# Side-chain variation in a nanobody directed at agmatinase

Target, agmatinase from Streptomycetaceae (possibly a single domain): MAISVQVRTFTGTTETTCTHPAVAAVCSRAANEKLPLLGLIDPYDDTVFNCSQLRALIPELRALANDSAADEAEAVRGILALTAQVERQPHRYLVFNGD

Starting nanobody (VHH): EVQLVESGGGLVKPGGSLRLSCAASGRTFSIDVMAWFRQAPGKEREFVSAIFSDGSIYYADSVKGRFTISRDNAKNSLYLQMNSLRAEDTAVYYCAAYLSDDVFSSGGIFRYWGQGTLVTVSS

Co-folded model of the target and the binder:
């Protein structure tokens, strides 16, 4: 199961993609730990977070990185870079694409 | 949890005007973005215009200066004033919404769609 993480505009255009192979493992751990936001990611469809939700999402990502293997920590850093992009630009969305 | 119903479509001559409406019901307080899309026969659905809860407004280049989007929050209604209509504006027009507390989407950020209203621009 592969999950990519994308910054998308509101019209659906993808601006940036993180395809780190450990993203799926990060998402699986988030589901197993029942994290309030990251635990909602659907590995078979798109899951969309807006800029306001990032206030709660970023701490979940950091908590996963603190207690993870090196490849998962690297994947989390890639995701965090995309969260920064969403925060810098108006009307952008963080999308976990689980196809 | 949000229902969208478009109205106001019809047949109009080139150079004419129409005003489309979209009535929203349900969890309307959560709506962050409302938008108009359109789909001409044999073409992919394309963006027309959007209005965000923060007041930001966007238009596709093909409609700038001719179309005006607006929203009446008291009535939970979205409008599209279409002036100087052309044959290439012929399409089914769809109202769409994104709710700020939704995390699920299929093929874009807009989860909720109306049934569409047909606009035909023809002599």
């Amino acid at each position: 199961m592969a999950i990519s993480v994308q910054v998308r505009t509101f019209t659906g255009t993808t601006e940036t993609t993180c395809t780190h192979p450990a993203v799926a493992a990060v998402c699986s751990r988030a589901a197993n730990e029942k994290l309030p936001l990251l635990g909602l990611i659907d590995p078979y469809d798109d899951t969309v977070f807006n800029c306001s939700q990032l206030r709660a999402l970023i701490p979940e990502l950091r908590a996963l990185a603190n207690d993870s293997a090196a490849d998962e920590a690297e994947a989390v850093r890639g995701i965090l870079a995309l969260t920064a992009q969403v925060e810098r630009q108006p009307h952008r969305y963080l999308v976990f694409n689980g196809d | 949890e949000v229902q969208l119903v478009e109205s106001g479509g019809g047949l109009v001559k080139p150079g004419g005007s129409l005003r489309l409406s979209c009535a929203a019901s349900g969890r309307t307080f959560s709506i962050d973005v409302m938008a108009w899309f359109r789909q001409a026969p044999g073409k992919e659905r394309e963006f027309v215009s959007a209005i965000f809860s923060d007041g930001s407004i966007y238009y596709a280049d093909s409609v700038k200066g001719r179309f005006t989007i607006s929203r009446d929050n008291a009535k939970n209604s979205l409008y599209l004033q279409m002036n100087s209509l052309r044959a290439e504006d012929t399409a089914v027009y769809y109202c769409a919404a994104y709710l700020s507390d939704d995390v699920f989407s299929s093929g874009g950020i807009f989860r909720y769609w109306g049934q569409g209203t047909l606009v035909t621009v023809s002599s």

The site combined strands and loops of the target. In the starting model, the nanobody's framework and CDR2 gathered around target loop residues Phe10, Thr11 and His91. CDR3 ran along the target strand from Asp46 to Phe49 and also reached Phe10, Leu40, Asn50 and Tyr93. Residues are numbered sequentially along each chain, without an antibody numbering scheme. Every structure and binding outcome described here was computed, and none was measured.

## 1. F110Y

Phe110, in the binder's CDR3, rested against target Phe10. Replacing it with tyrosine gave a better predicted binder than the start, and this candidate became the incumbent, the design on which further mutations were made.

The ring kept its contact, and the added hydroxyl hydrogen-bonded to the Phe10 backbone, which probably helped anchor the loop. Elsewhere, binder Phe104, Ser105 and Gly108 gained contacts with target Val48, Asp42 and Asp46, respectively. Binder Asp54 lost its hydrogen bond to target His91, and binder Ile109 its contact with Phe10.

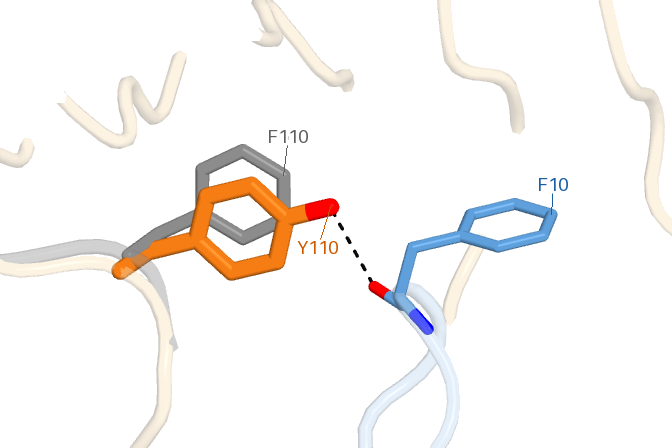
F110Y beside target Phe10, with the old side chain in gray, the new one in orange and the target in blue. These views use one predicted model apiece and draw its polar contacts as dashes; the text goes by what most predictions agree on, which may be fewer bonds.

## 2. D102Q

Asp102 in CDR3 hydrogen-bonded through its backbone to target Gln53. With glutamine there, predicted binding was about the same, and the incumbent stayed. The bond survived, as might be expected of a main-chain interaction, although binder Phe104 lost its packing against target Val48.

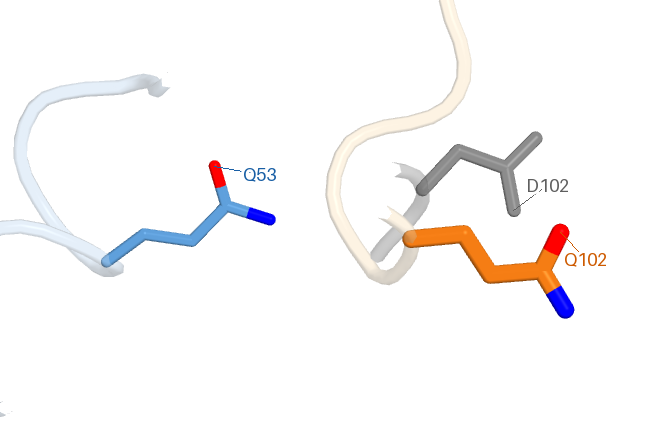
D102Q beside target Gln53.

## 3. I109L

Ile109 in CDR3 lay against target Arg8 and Tyr93. Its isomer leucine made a poorer predicted binder. Leu109 retained Tyr93 but exchanged Arg8 for Phe10, suggesting that the position of the side-chain branch mattered on this surface.

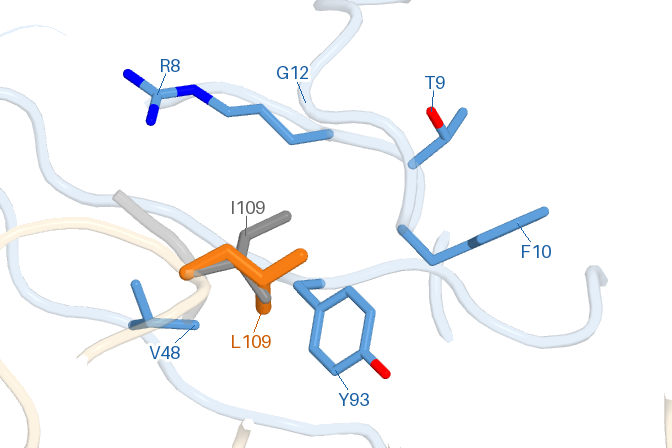
I109L among target Arg8, Phe10, Val48 and Tyr93.

## 4. G108Q

Glutamine replaced CDR3 Gly108, whose backbone hydrogen-bonded to target Asp46. The candidate was a poorer predicted binder. Gln108 only grazed Asp46, and packing was lost between binder Tyr98 and target Asn50, and between binder Ser105 and target Asp42. Glycine may have allowed a loop shape that a larger residue disturbed.

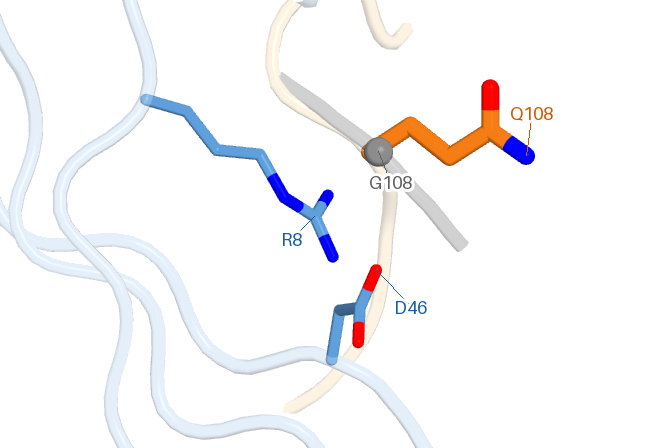
G108Q with target Arg8 and Asp46.

## 5. F52D

Phe52 in CDR2 contacted the rings of target Phe10 and His91. Mutation to aspartate produced a far poorer predicted binder, which could not be placed reliably on the target. A short, charged side chain was presumably unable to replace the broad aromatic surface.

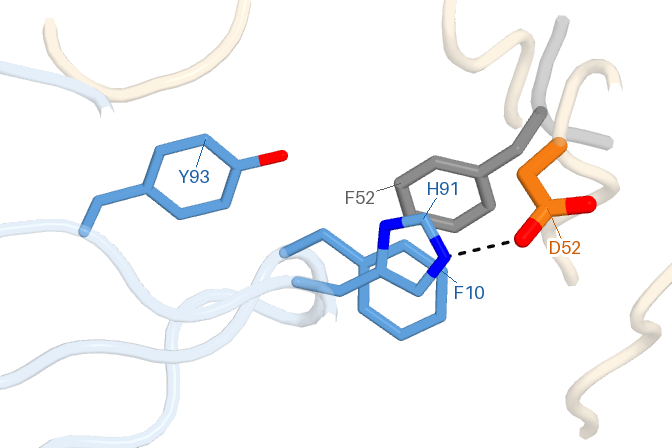
F52D with target Phe10, His91 and Tyr93.

## 6. D102I

Binder Asp102, with its backbone bond to target Gln53, was next changed to isoleucine. The result was a poorer predicted binder. Ile102 scarcely reached Gln53, binder Tyr98 and Ser100 lost their hydrogen bonds to target Asn50, and Tyr98 replaced binder Phe104 in packing against target Val48. Since glutamine had been tolerated, the likelier cause was isoleucine's branched, nonpolar side chain rather than the missing charge.

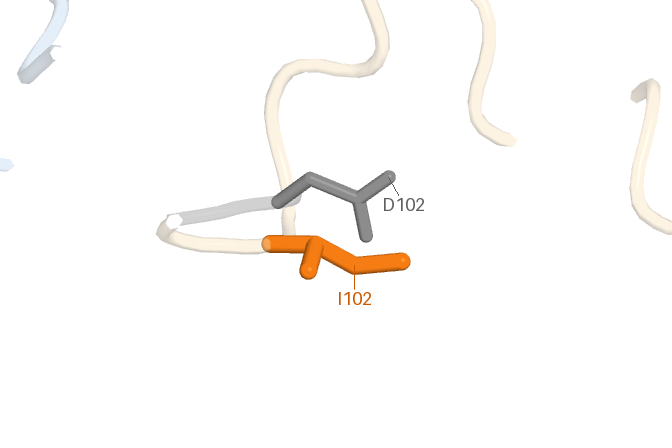
D102I, with no target residue near enough to be drawn.

## 7. A50M

The methyl group of CDR2 Ala50 sat against target Phe10. Methionine in its place made a much poorer predicted binder. No dependable pose emerged, so crowding of the space around Phe10 remained only a plausible explanation.

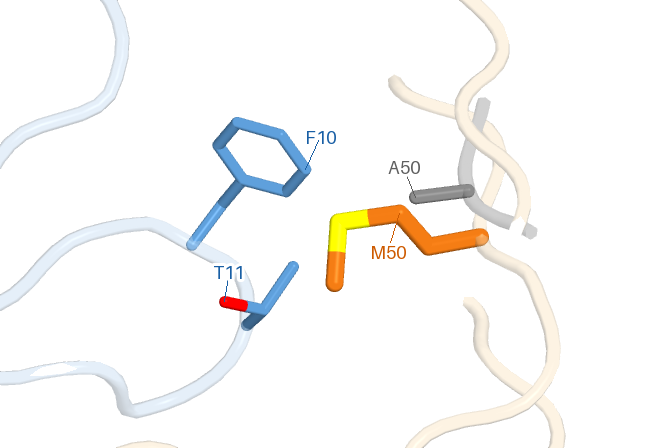
A50M beside target Phe10 and Thr11.

## 8. Y98E

Tyr98 in CDR3 hydrogen-bonded to target Asn50 and lay against both Asn50 and Tyr93. The glutamate candidate was a poorer predicted binder. Glu98 held no persistent target contact, while binder Phe104 lost its packing with target Val48 and binder Gly108 its bond to target Asp46. A carboxylate was probably a poor partner for the Tyr93 ring.

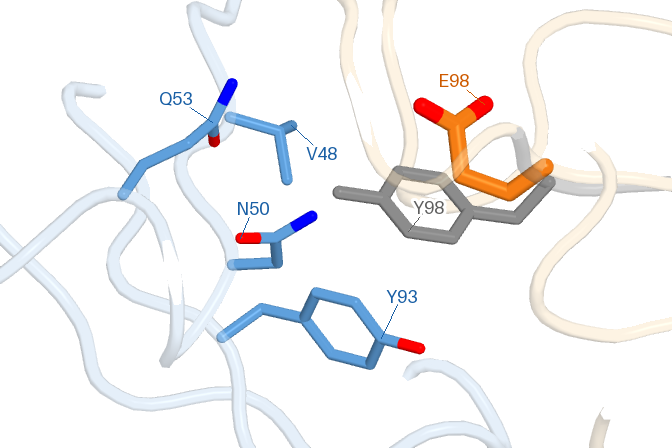
Y98E among target Val48, Asn50, Gln53 and Tyr93.

## 9. S56G

Ser56 in CDR2, which only brushed target His91, was reduced to glycine. This candidate was neither a better nor a poorer predicted binder and was not carried forward. Gly56 had no stable contact with the target, suggesting that the serine had contributed little.

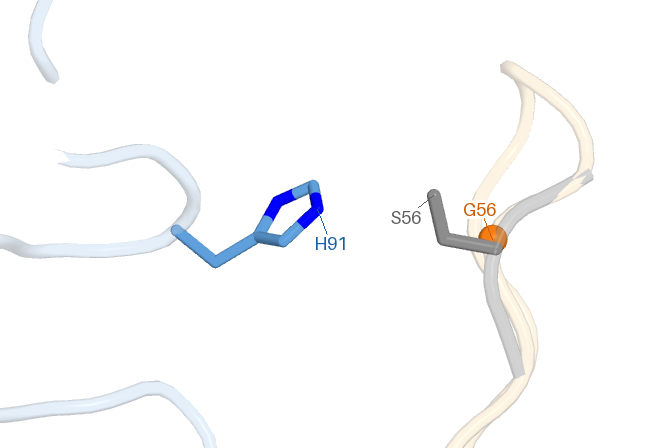
S56G near target His91.

## 10. F52R

Arginine was substituted for binder Phe52, the neighbour of target Phe10 and His91. It gave a far poorer predicted binder with no reliably modelled pose. Because both charges had now fared badly here, loss of the nonpolar ring was the simplest shared explanation.

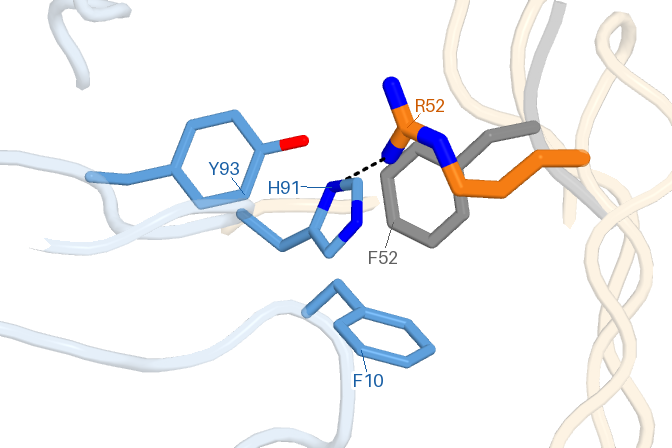
F52R with target Phe10, His91 and Tyr93.

## 11. F104R

Phe104 in CDR3 leaned on target Val48, and their backbones shared a hydrogen bond. With arginine at this position, the candidate was a better predicted binder and became the incumbent.

Arg104 hydrogen-bonded to target Thr47 and the backbone of Leu40, while binder Val103 took up the backbone pairing with Val48 and contacted Thr47. Binder Gly108 switched its backbone bond from target Asp46 to Arg8. Binder Tyr98 and Ser105 lost their packing with target Asn50 and Asp42, respectively. A long, positively charged hydrogen-bond donor probably suited this polar, acidic patch better than a phenyl ring.

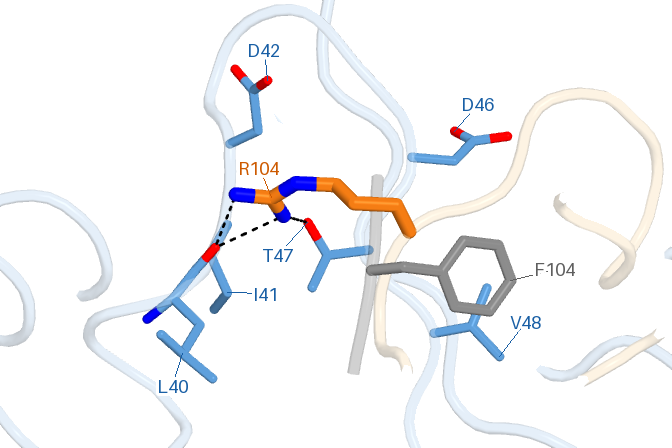
F104R among target Leu40, Asp42, Thr47 and Val48.

## 12. D102G

In the new incumbent, binder Asp102 made only glancing contact with target Val48. Changing it to glycine yielded a far poorer predicted binder. Gly102 skimmed target Val48 and Gln53, and binder Ile109 lost its contact with Val48. These small changes did not explain so large a decline, although glycine may have made CDR3 too flexible.

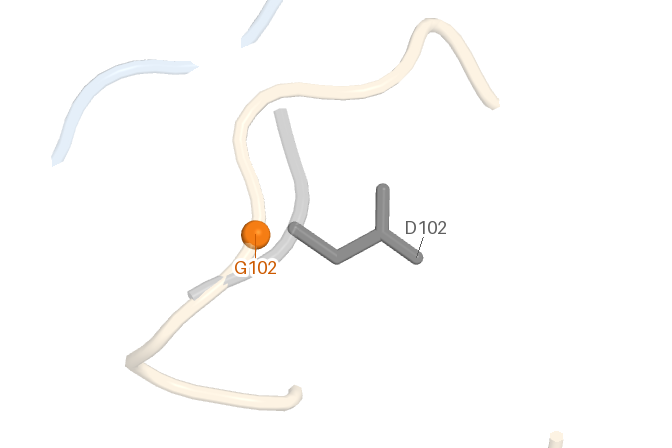
D102G, with no target residue close enough to appear.

## 13. Y58L

Tyr58 in CDR2 lay against target Phe10 and His91 and hydrogen-bonded to the latter. Leucine made the nanobody a poorer predicted binder. Leu58 kept only the Phe10 contact, and the backbone bond of binder Ser100 moved from target Asn50 to Gln53. Engaging His91 apparently depended on tyrosine's reach and hydroxyl.

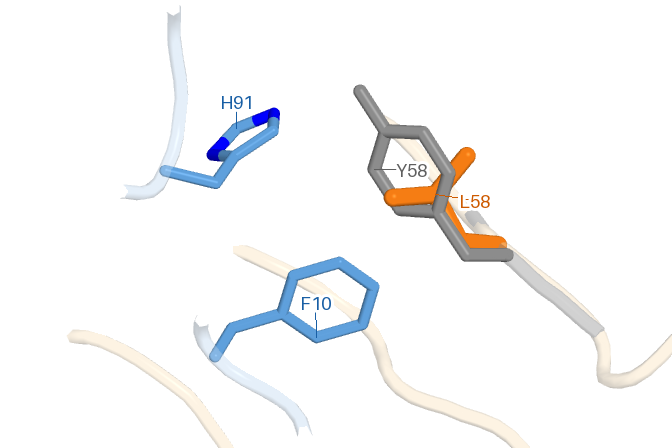
Y58L beside target Phe10 and His91.

## 14. Y98K

Binder Tyr98, still bonded to target Asn50 and touching Tyr93, was changed to lysine. A better predicted binder resulted, and it became the incumbent.

Lys98 gave up the Asn50 bond but stayed against Tyr93, and binder Ile109 gained contact with target Arg8. Lysine's long chain and positive tip can both interact favorably with an aromatic ring, which could explain the contrast with glutamate.

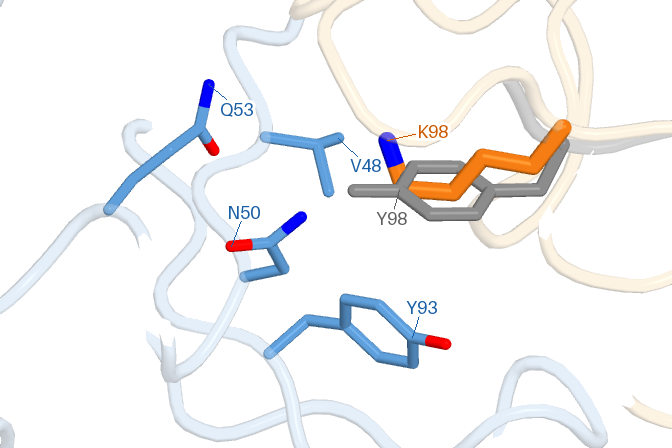
Y98K among target Val48, Asn50, Gln53 and Tyr93.

## 15. I109L

Leucine was tried again at binder position 109, where isoleucine now contacted target Arg8, Phe10, Val48 and Tyr93. The candidate was a far poorer predicted binder. Leu109 reached only Phe10 and Tyr93, as before. The larger penalty may have arisen because Val48 was now lost along with Arg8.

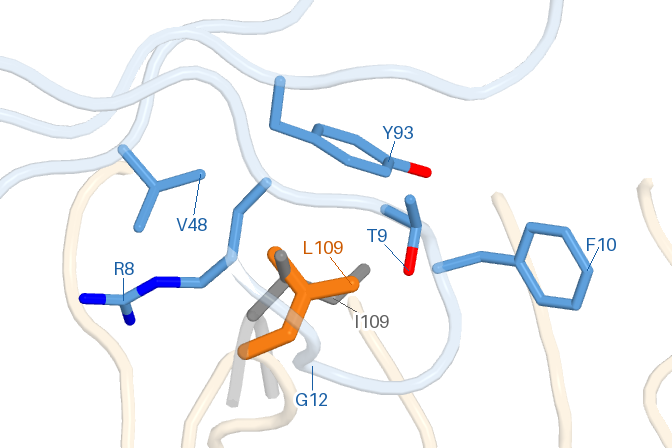
I109L with target Arg8, Phe10, Val48 and Tyr93.

## 16. D101G

The backbone of CDR3 Asp101 hydrogen-bonded to target Gln53. Glycine here gave a much poorer predicted binder. The bond dwindled to a slight contact, and binder Arg104 lost its hydrogen bond to target Thr47, although binder Asp32 gained one to target Tyr93. Added backbone freedom may have unsettled this stretch of CDR3.

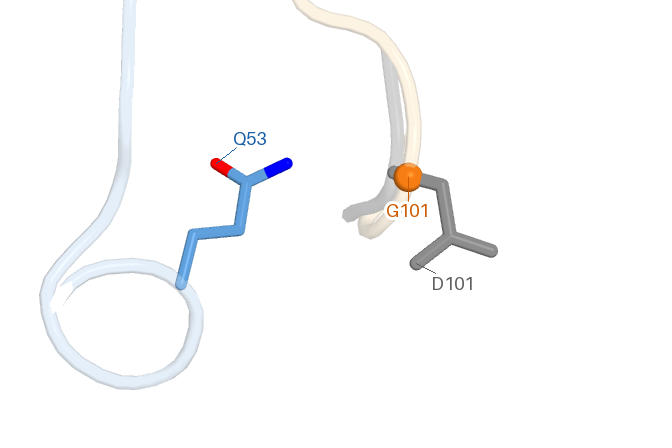
D101G beside target Gln53.

## 17. S100N

Asparagine replaced CDR3 Ser100, which bonded through its backbone to target Asn50. This was a poorer predicted binder than the incumbent. Yet Asn100 kept that bond and added others to target Asn50 and Gln53, while binder Asp32 gained contacts with target Asn50 and Tyr93. The contacts therefore did not account for the outcome.

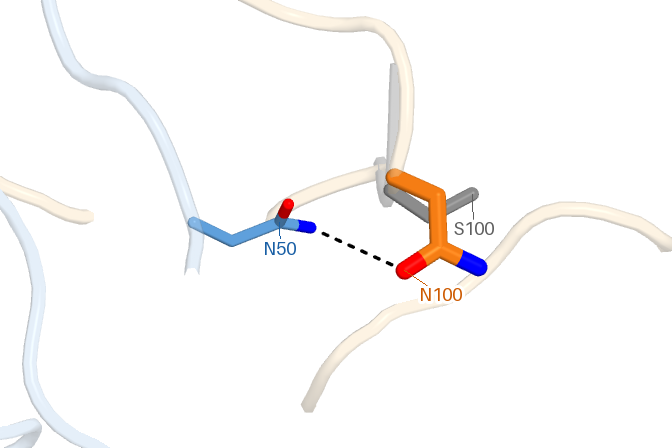
S100N beside target Asn50.

## 18. S56T

Binder Ser56, at the fringe of target His91, was changed to threonine. Predicted binding was essentially unchanged, and the incumbent was retained. Thr56 settled against His91, but the closer contact seemed to add little.

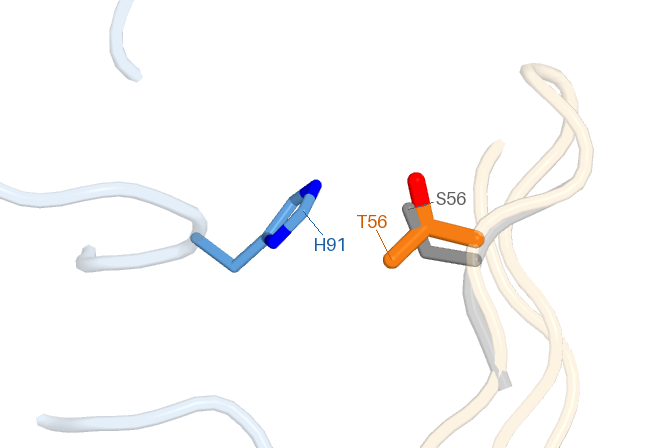
S56T near target His91.

## 19. D54M

Asp54 in CDR2 made only marginal contact with target His91. The methionine candidate was a comparable predicted binder and did not displace the incumbent. Met54 found no lasting partner on the target, consistent with a peripheral position.

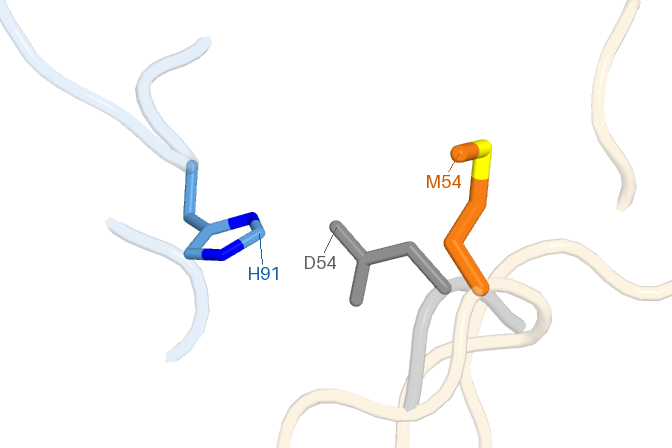
D54M near target His91.

## The final design and what the target favored

The best design overall carried Y98K/F104R/F110Y: EVQLVESGGGLVKPGGSLRLSCAASGRTFSIDVMAWFRQAPGKEREFVSAIFSDGSIYYADSVKGRFTISRDNAKNSLYLQMNSLRAEDTAVYYCAAKLSDDVRSSGGIYRYWGQGTLVTVSS

It was a far better predicted binder than the start. Its interface was modelled with confidence and included a salt bridge between binder Arg104 and target Asp42.

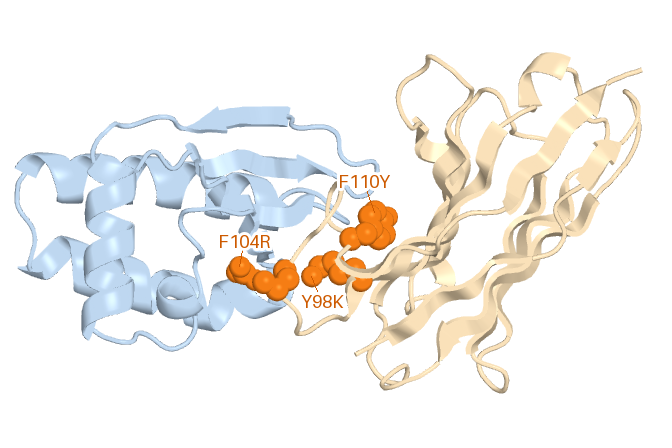
The final complex, with the target in pale blue, the binder in pale orange and the side chains that differ from the start as orange spheres.

The predictions favored a close, largely aromatic enclosure of target Phe10. On the binder, this meant a small residue at 50, phenylalanine at 52, and tyrosines at 58 and 110 to hydrogen-bond with target His91 and the Phe10 backbone. Framework Phe47 touched target Phe10 and Thr11, and framework Phe37 touched Thr11, though neither was varied.

Elsewhere in CDR3, the predictions favored lysine at 98 against target Tyr93, arginine at 104 near target Asp42 and Thr47, glycine at 108, and isoleucine at 109 spanning target Arg8, Phe10, Val48 and Tyr93. Binder Val103, also unvaried, paired with the target strand at Val48, while binder Ser100 and Asp101 supplied backbone bonds to target Asn50 and Gln53. In CDR2, positions 54 and 56 tolerated the mutations tried.

The predictions disfavored methionine at binder position 50, charge at 52, leucine at 58 or 109, glutamate at 98, asparagine at 100, glycine at 101 or 102, isoleucine at 102 and glutamine at 108. Extra contacts alone did not ensure better predicted binding, which seemed to depend on side chains that fitted their local surface while preserving the shape of CDR3.